User: How does a nanobody grip a surface where greasy side chains sit among charged and polar ones? The target is a TF-B3 domain-containing protein from Rubroshorea leprosula.

Target: MAAIFEHRKIESNDLGNDELKFPVDAILTNLSPEDHSNLSSGKSPELVVKDDQGGTHRLTIKNQSGKICFTYGWKKFINEKAIKKNDEISLYREDNHFDPGAQCTYRIEVKKAKRDR

Starting nanobody: DVQLVESGGGLVQPGGSLRLSCAASGDISRIFLMGWYRQAPGKQRELVATISNGGKTDYADSVKGRFTISRDNAKNTVYLQMNSLRPEDTAVYYCNALAAITEYEVKYYWGQGTLVTVSS

The two are predicted to dock like this:
């Protein structure tokens, strides 16, 4: 399992906008090559993302003038997980194998900000 | 900007080998991922292999065990060693590079392509 990003702290813009921007240096090395191919050609692939509670989510990624973002499905995900400012998101790719036409699976973890202390 | 120039394509018999090269020039310090894609007639472009700055490699299942991607840092050149070639490997092979523009922004660069034909 390869990290796309880890401990991405949620900021106010991530909650108010319909998108979450991916940091470059951790992310793009570990996206699937099929996702890279689609993004470079202007397509917006849908990732199948599993959470740590057995849920499955469909999140679209898009290349917006060089910014790789979750777009469609992001606001629904925020609402379902009750994500708030200072919560953290980590995204992982579950396998290292690439096959044209095969869909990689992804795992997302949500760490809620501490409320005590 | 970055320029990518592919070479090494040609005609080869099934079971043969070819080595493709992709020389990168220009503003290459910001490249963090390079790779090879291919497009057969009437088909969509598909990924073949990638290599990161740190040397991490990934391969499409269809080429695993037959193709090897490598990099020569002194020459800023990425290679694709293709062994045990099959007719279904016939395609135009494109080099690709991914460069970091800012902390949150990237740019994709493409070469012109080099033709590989595998035929008896």
């Amino acid at each position: 399992m390869a990290a796309i990003f880890e401990h991405r702290k949620i900021e106010s813009n991530d909650l108010g906008n319909d998108e979450l921007k991916f940091p470059v240096d951790a992310i793009l090395t570990n996206l699937s090559p099929e996702d890279h191919s689609n993004l470079s050609s202007g397509k917006s692939p849908e990732l199948v993302v599993k959470d740590d509670q057995g849920g499955t989510h469909r999140l679209t990624i898009k290349n917006q003038s060089g910014k790789i973002c979750f777009t469609y499905g992001w606001k629904k995900f925020i609402n379902e997980k009750a994500i708030k400012k200072n919560d953290e998101i980590s995204l992982y790719r579950e396998d290292n194998h690439f096959d044209p036409g095969a869909q990689c699976t992804y795992r997302i973890e949500v760490k809620k900000a501490k409320r005590d202390r | 900007d970055v320029q990518l120039v592919e070479s090494g394509g040609g005609l080869v018999q099934p079971g043969g080998s070819l080595r493709l090269s992709c020389a990168a020039s220009g503003d290459i310090s910001r490249i963090f991922l390079m790779g090879w894609y291919r497009q057969a007639p009437g088909k969509q472009r598909e990924l073949v292999a990638t290599i990161s700055n740190g040397g991490k490699t990934d391969y499409a299942d269809s080429v695993k065990g037959r193709f090897t991607i490598s990099r020569d840092n002194a020459k800023n050149t990425v290679y694709l060693q293709m062994n045990s070639l099959r007719p279904e490997d016939t395609a135009v092979y494109y080099c690709n590079a991914l460069a970091a523009i800012t902390e949150y922004e990237v740019k994709y660069y493409w070469g012109q392509g080099t033709l590989v034909t595998v035929s008896s």

Advisor: It has to cover nonpolar surface without stranding polar groups. All structures and binding effects here are computed, not measured. Numbering runs sequentially along each chain. Each mutant is compared with the parent, the best nanobody so far.

User: Binder D58 in CDR2 forms a salt bridge with target R93 and touches F98. Binder Y104 in CDR3 lies against target K21, F22 and P23. What affinity change is expected for D58I with Y104R?

Advisor: A decrease, with no reliable pose predicted. Losing the charge pair or putting arginine near target K21 could each be responsible. The parent stays.

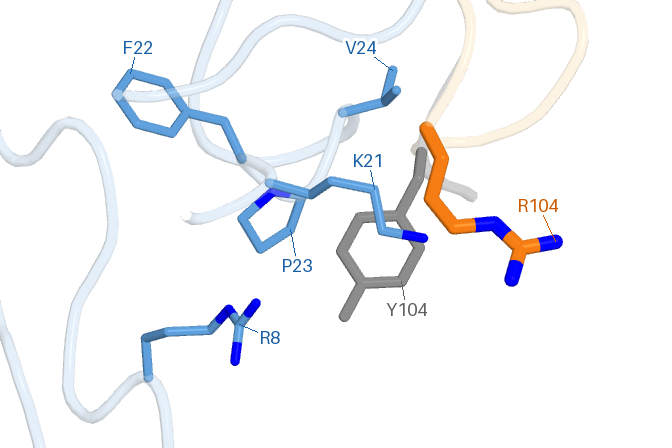
Y104R overlaid on the parent's pose near target K21, F22 and P23, with the old side chain gray, the new one orange and target residues blue. In every panel, a dashed line is a polar contact in that particular model; the description keeps to bonds found in a majority of the models.

User: F32 in CDR1 contacts target V24 and L28, while Y59 in CDR2 grazes target F98. Would you expect F32N with Y59F to destabilise the complex?

Advisor: No, predicted stability is about the same, and the parent stays. N32 keeps only L28, F59 has no lasting partner, and binder V106 loses its packing against target G66. The contacts don't explain why these losses cost so little.

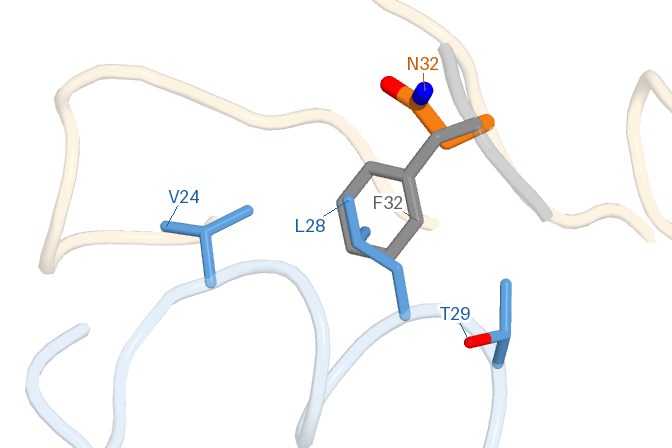
F32N beside target V24, L28 and T29.

User: Y108 in CDR3 hydrogen-bonds to target H36 and touches S40. Tell me what Y108T does to affinity together with F32W, at the V24 and L28 contact.

Advisor: The pair lowers predicted affinity and is dropped. No placement is dependable, so crowding by tryptophan and threonine's short reach are only guesses.

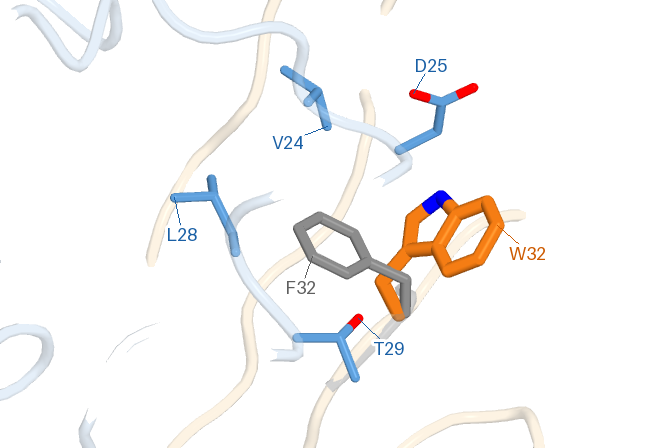
F32W overlaid on the parent's pose near target V24, D25, L28 and T29.

User: S52 in CDR2 brushes target T29. Which way does S52N shift affinity?

Advisor: Neither way; it is likely unchanged. Asparagine also just skims T29, apparently adding nothing, and serine stays.

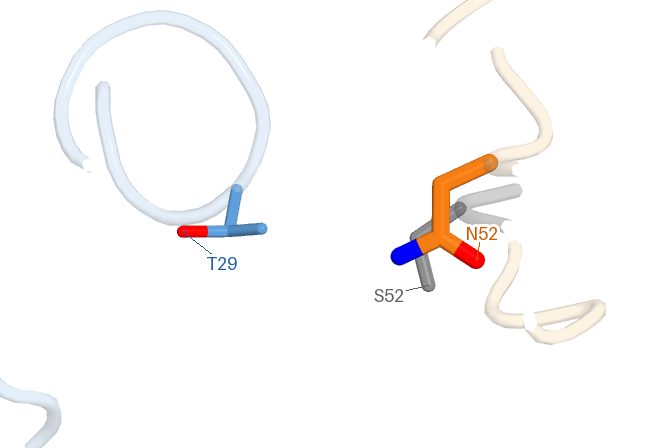
S52N beside target T29.

User: I101 in CDR3 has no persistent target contact. What is the expected change for I101R?

Advisor: A decrease, and the pose becomes uncertain. Contacts don't explain it, though isoleucine may help shape the loop. It stays.

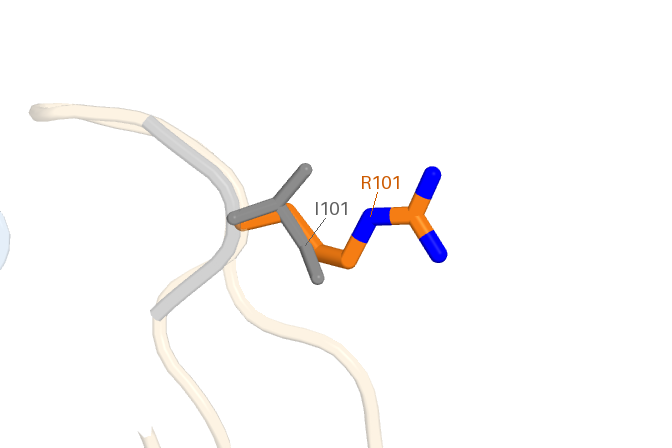
I101R overlaid on the parent's pose, with no target residue close enough to draw.

User: Would Y108E, replacing the tyrosine that meets target H36 and S40, destabilise the complex?

Advisor: No, it is predicted to be much more stable, and becomes the parent. E108 accepts a hydrogen bond from S40. Binder L47, D58 and E103 gain contacts with target S37, P33 and P23 respectively, so the benefit may come from the whole nanobody settling differently.

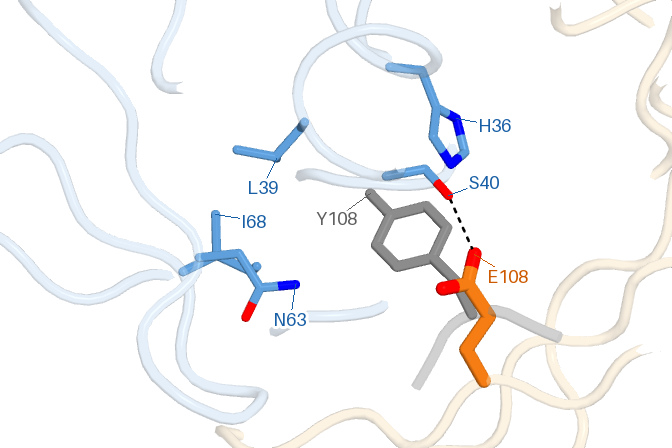
Y108E among target H36, L39, S40, N63 and I68.

User: F32 now covers target V24, D25 and L28. What does F32S do to affinity?

Advisor: It lowers predicted affinity sharply, leaving no convincing pose. This parent seems to need the ring's coverage, although the earlier one tolerated asparagine alongside Y59F. F32 stays.

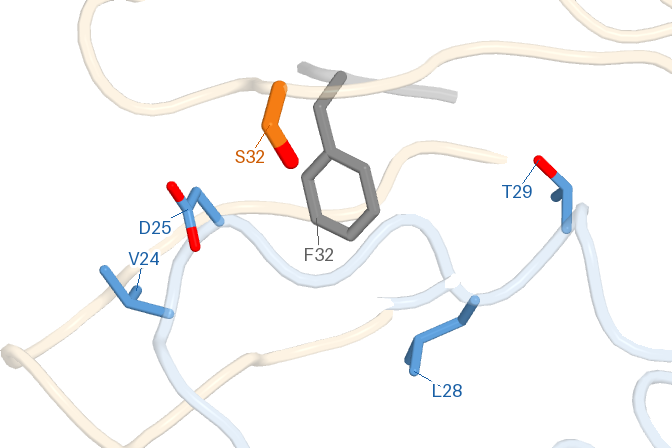
F32S beside target V24, D25, L28 and T29.

User: E103 in CDR3 touches target P23 and makes a backbone-to-backbone hydrogen bond with V24. Predict the direction for E103F.

Advisor: Downward; affinity likely drops, so glutamate stays. Both contacts survive, but binder K56 loses its hydrogen bond to target N30. The local contacts offer no clear cause.

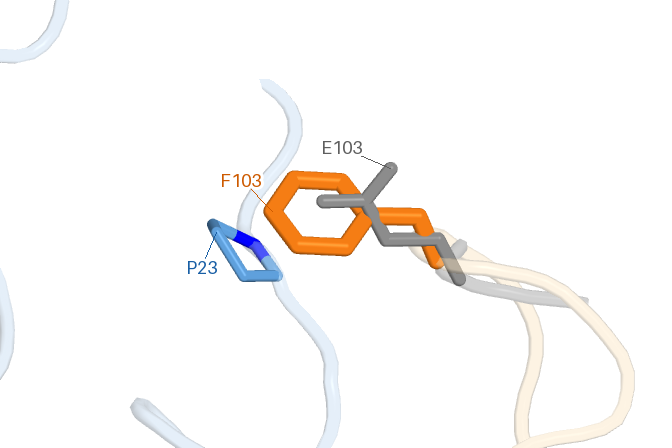
E103F beside target P23.

User: In CDR3, A100 grazes target V24 and E105 rests against G66. What change is expected for A100R with E105Y?

Advisor: An increase, making this the parent. R100 lies along V24 and forms a salt bridge with target D25, while Y105 contacts G66 and K67. Either the charge pair or the broader packing could account for the gain.

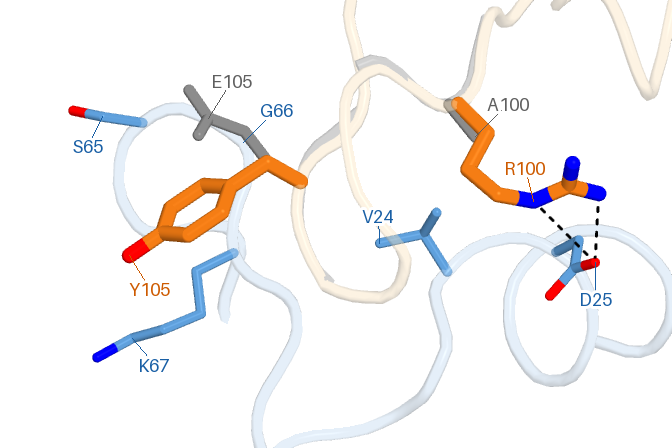
E105Y and A100R near target V24, D25, G66 and K67.

User: L98 in CDR3 touches target L28, and E108 hydrogen-bonds to S40. Would L98A with E108Y destabilise the complex?

Advisor: No, it is likely stabilised, and both mutations carry forward. A98 loses steady contact, while Y108 regains the H36 hydrogen bond and S40 packing. Since glutamate was favored earlier, the preference at 108 may depend on its surroundings, perhaps the room alanine leaves. Neither mutation is tested alone here.

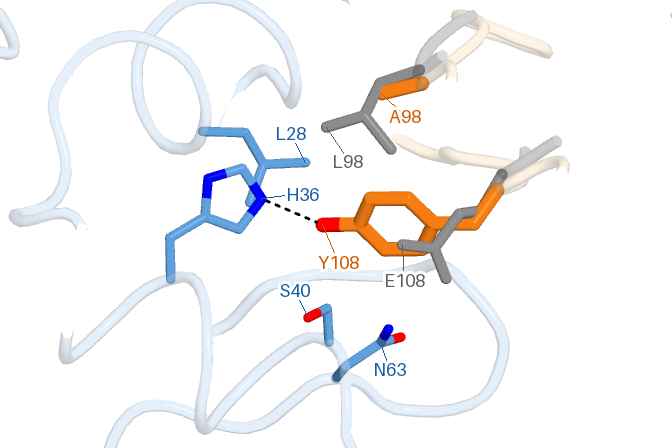
E108Y and L98A near target L28, H36 and S40.

User: L33 in CDR1 contacts target T29, and Y105 contacts G66 and K67. What does L33F with Y105W do to affinity?

Advisor: It greatly lowers predicted affinity, so the parent stands. F33 adds target H36, and W105 keeps G66 but trades K67 for a hydrogen bond to the S65 backbone. Binder K56 also bonds to the T29 backbone. The larger rings may fit poorly despite these additions.

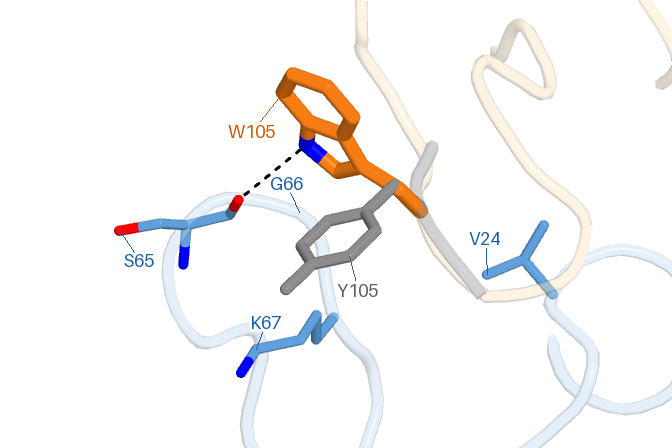
Y105W beside target S65, G66 and K67.

User: Which direction for L33I alone, at that T29 contact?

Advisor: Downward; affinity likely drops, and leucine stays. I33 touches target L28 and T29, and binder K56 again bonds to the T29 backbone. Both replacements at 33 bring that change, hinting that leucine's shape matters for seating the nanobody.

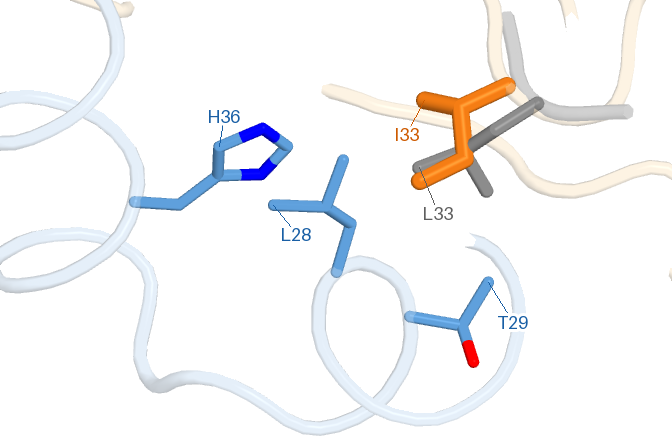
L33I beside target L28, T29 and H36.

User: D58 touches target P33 and pairs with R93, while Y104 spans K21, F22 and P23. What is expected for D58F with Y104I?

Advisor: A large decrease, so neither is kept. F58 retains P33 without the salt bridge, and I104 reaches only K21. Binder F32 gains target T29, but Y108 loses H36 and S40. Losing the charge, the ring at 104, or both may unseat the interface.

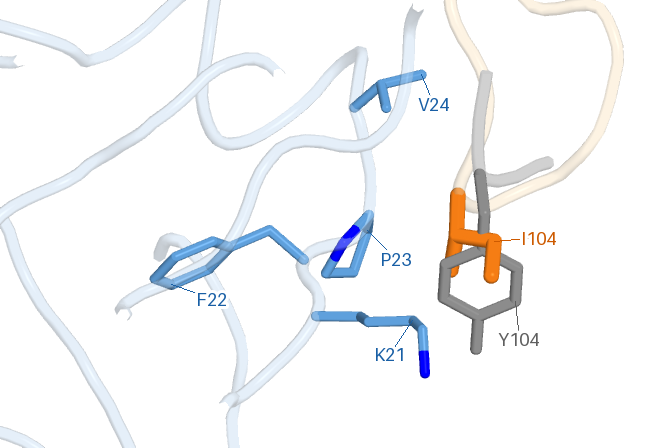
Y104I beside target K21, F22 and P23.

User: With F32 on target V24, D25 and L28, and Y104 on K21 through P23, would F32S plus Y104F destabilise the complex?

Advisor: Yes, the predicted loss is large, and the parent stays. F104 keeps the tyrosine's partners, but S32 scarcely reaches L28. Binder L33 loses target T29, L47 loses H36, Y37 slides from S40 to S37, and Y108 gains packing with H36. Serine is the likelier cause, given its earlier result alone.

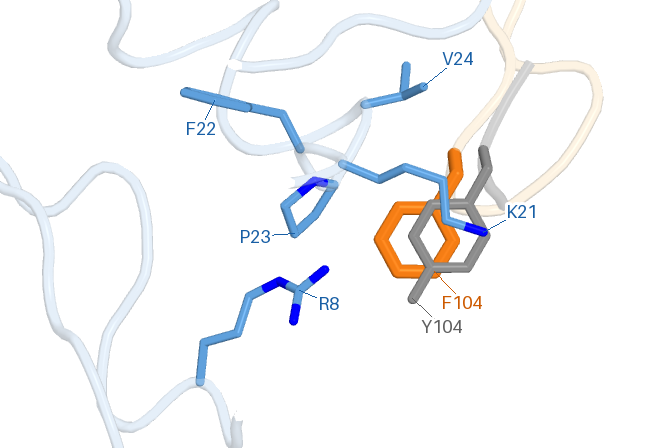
Y104F beside target K21, F22 and P23.

User: What does F32H do at that same V24, D25 and L28 patch?

Advisor: It lowers predicted affinity steeply and is dropped. H32 holds only L28, and the same shifts appear at binder L33, Y37, L47 and Y108. A smaller, polar ring seems unable to replace phenylalanine in this parent.

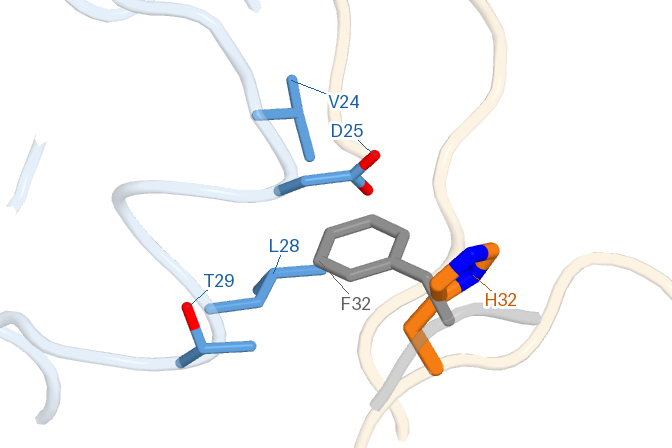
F32H beside target V24, D25 and L28.

User: Y105 lies against target G66 and K67. Predict the direction for Y105N.

Advisor: Neither; affinity is likely unchanged, and tyrosine stays. N105 keeps G66 and hydrogen-bonds to the target's S65 backbone, perhaps offsetting the loss of K67. A ring appears optional here.

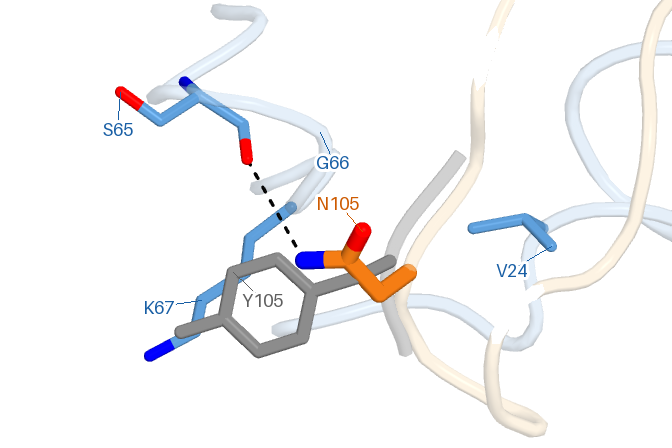
Y105N beside target S65, G66 and K67.

User: R100 touches target V24 and pairs with D25. V106 in CDR3 nestles among target V24, L28, G66 and I68, with a backbone hydrogen bond to G66. What is expected for R100T with V106E?

Advisor: A large decrease, with no trustworthy pose, so the parent stays. Threonine cannot form the salt bridge, and glutamate would bring charge into a greasy pocket. Either could explain the loss.

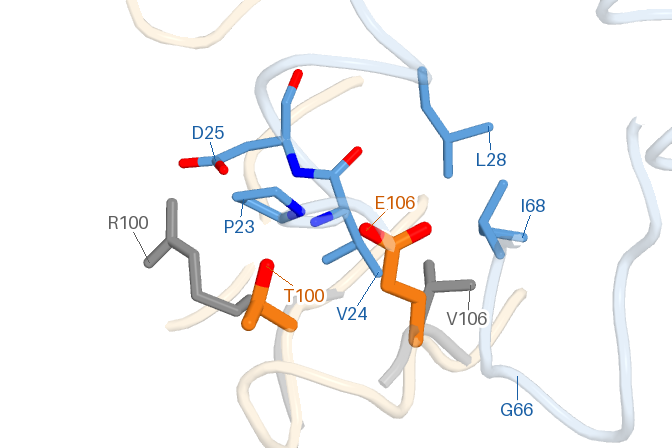
V106E and R100T overlaid on the parent's pose near target V24, D25, L28, G66 and I68.

User: Which design comes out best, and what does this target want?

Advisor: The best carries L98A, A100R and E105Y, with 108 back to tyrosine. It is predicted to bind far better than the start, with a confidently modelled interface.

Final nanobody: DVQLVESGGGLVQPGGSLRLSCAASGDISRIFLMGWYRQAPGKQRELVATISNGGKTDYADSVKGRFTISRDNAKNTVYLQMNSLRPEDTAVYYCNAAARITEYYVKYYWGQGTLVTVSS

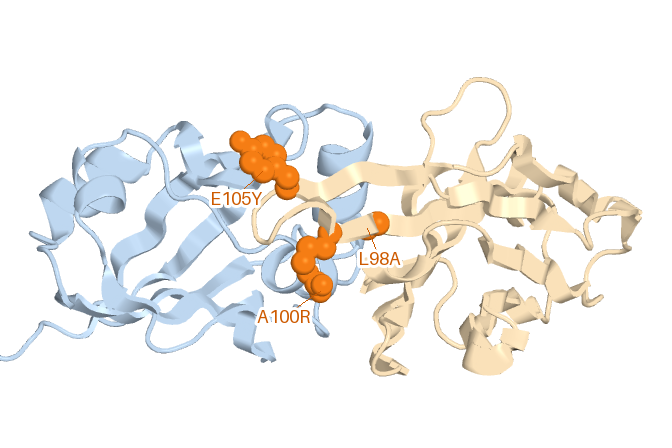
The final complex, with the target pale blue, the binder pale orange and side chains differing from the start as orange spheres.

The predictions favor nonpolar cover for the target's V24 and L28 patch, supplied by binder F32 and V106, with leucine at 33 against target T29. Around it they favor complementary charges, binder R100 with target D25 and binder D58 with target R93, and an aromatic ring at 104 along target K21 through P23. The evidence for 58, 100, 104 and 106 comes only from paired mutations.

Backbone hydrogen bonds from binder E103 and V106 to target V24 and G66 hold CDR3 in the model, while framework Y37, Q44 and L47 meet the target from P33 to K43. Position 105 accepts tyrosine or asparagine, and 108 suits glutamate or tyrosine, depending on context, as a hydrogen-bond partner for target S40 or H36.

The predictions argue against serine or histidine at 32, isoleucine at 33, arginine at 101 and phenylalanine at 103, and, less directly, against charge at 106. Extra contacts alone do not ensure better predicted binding.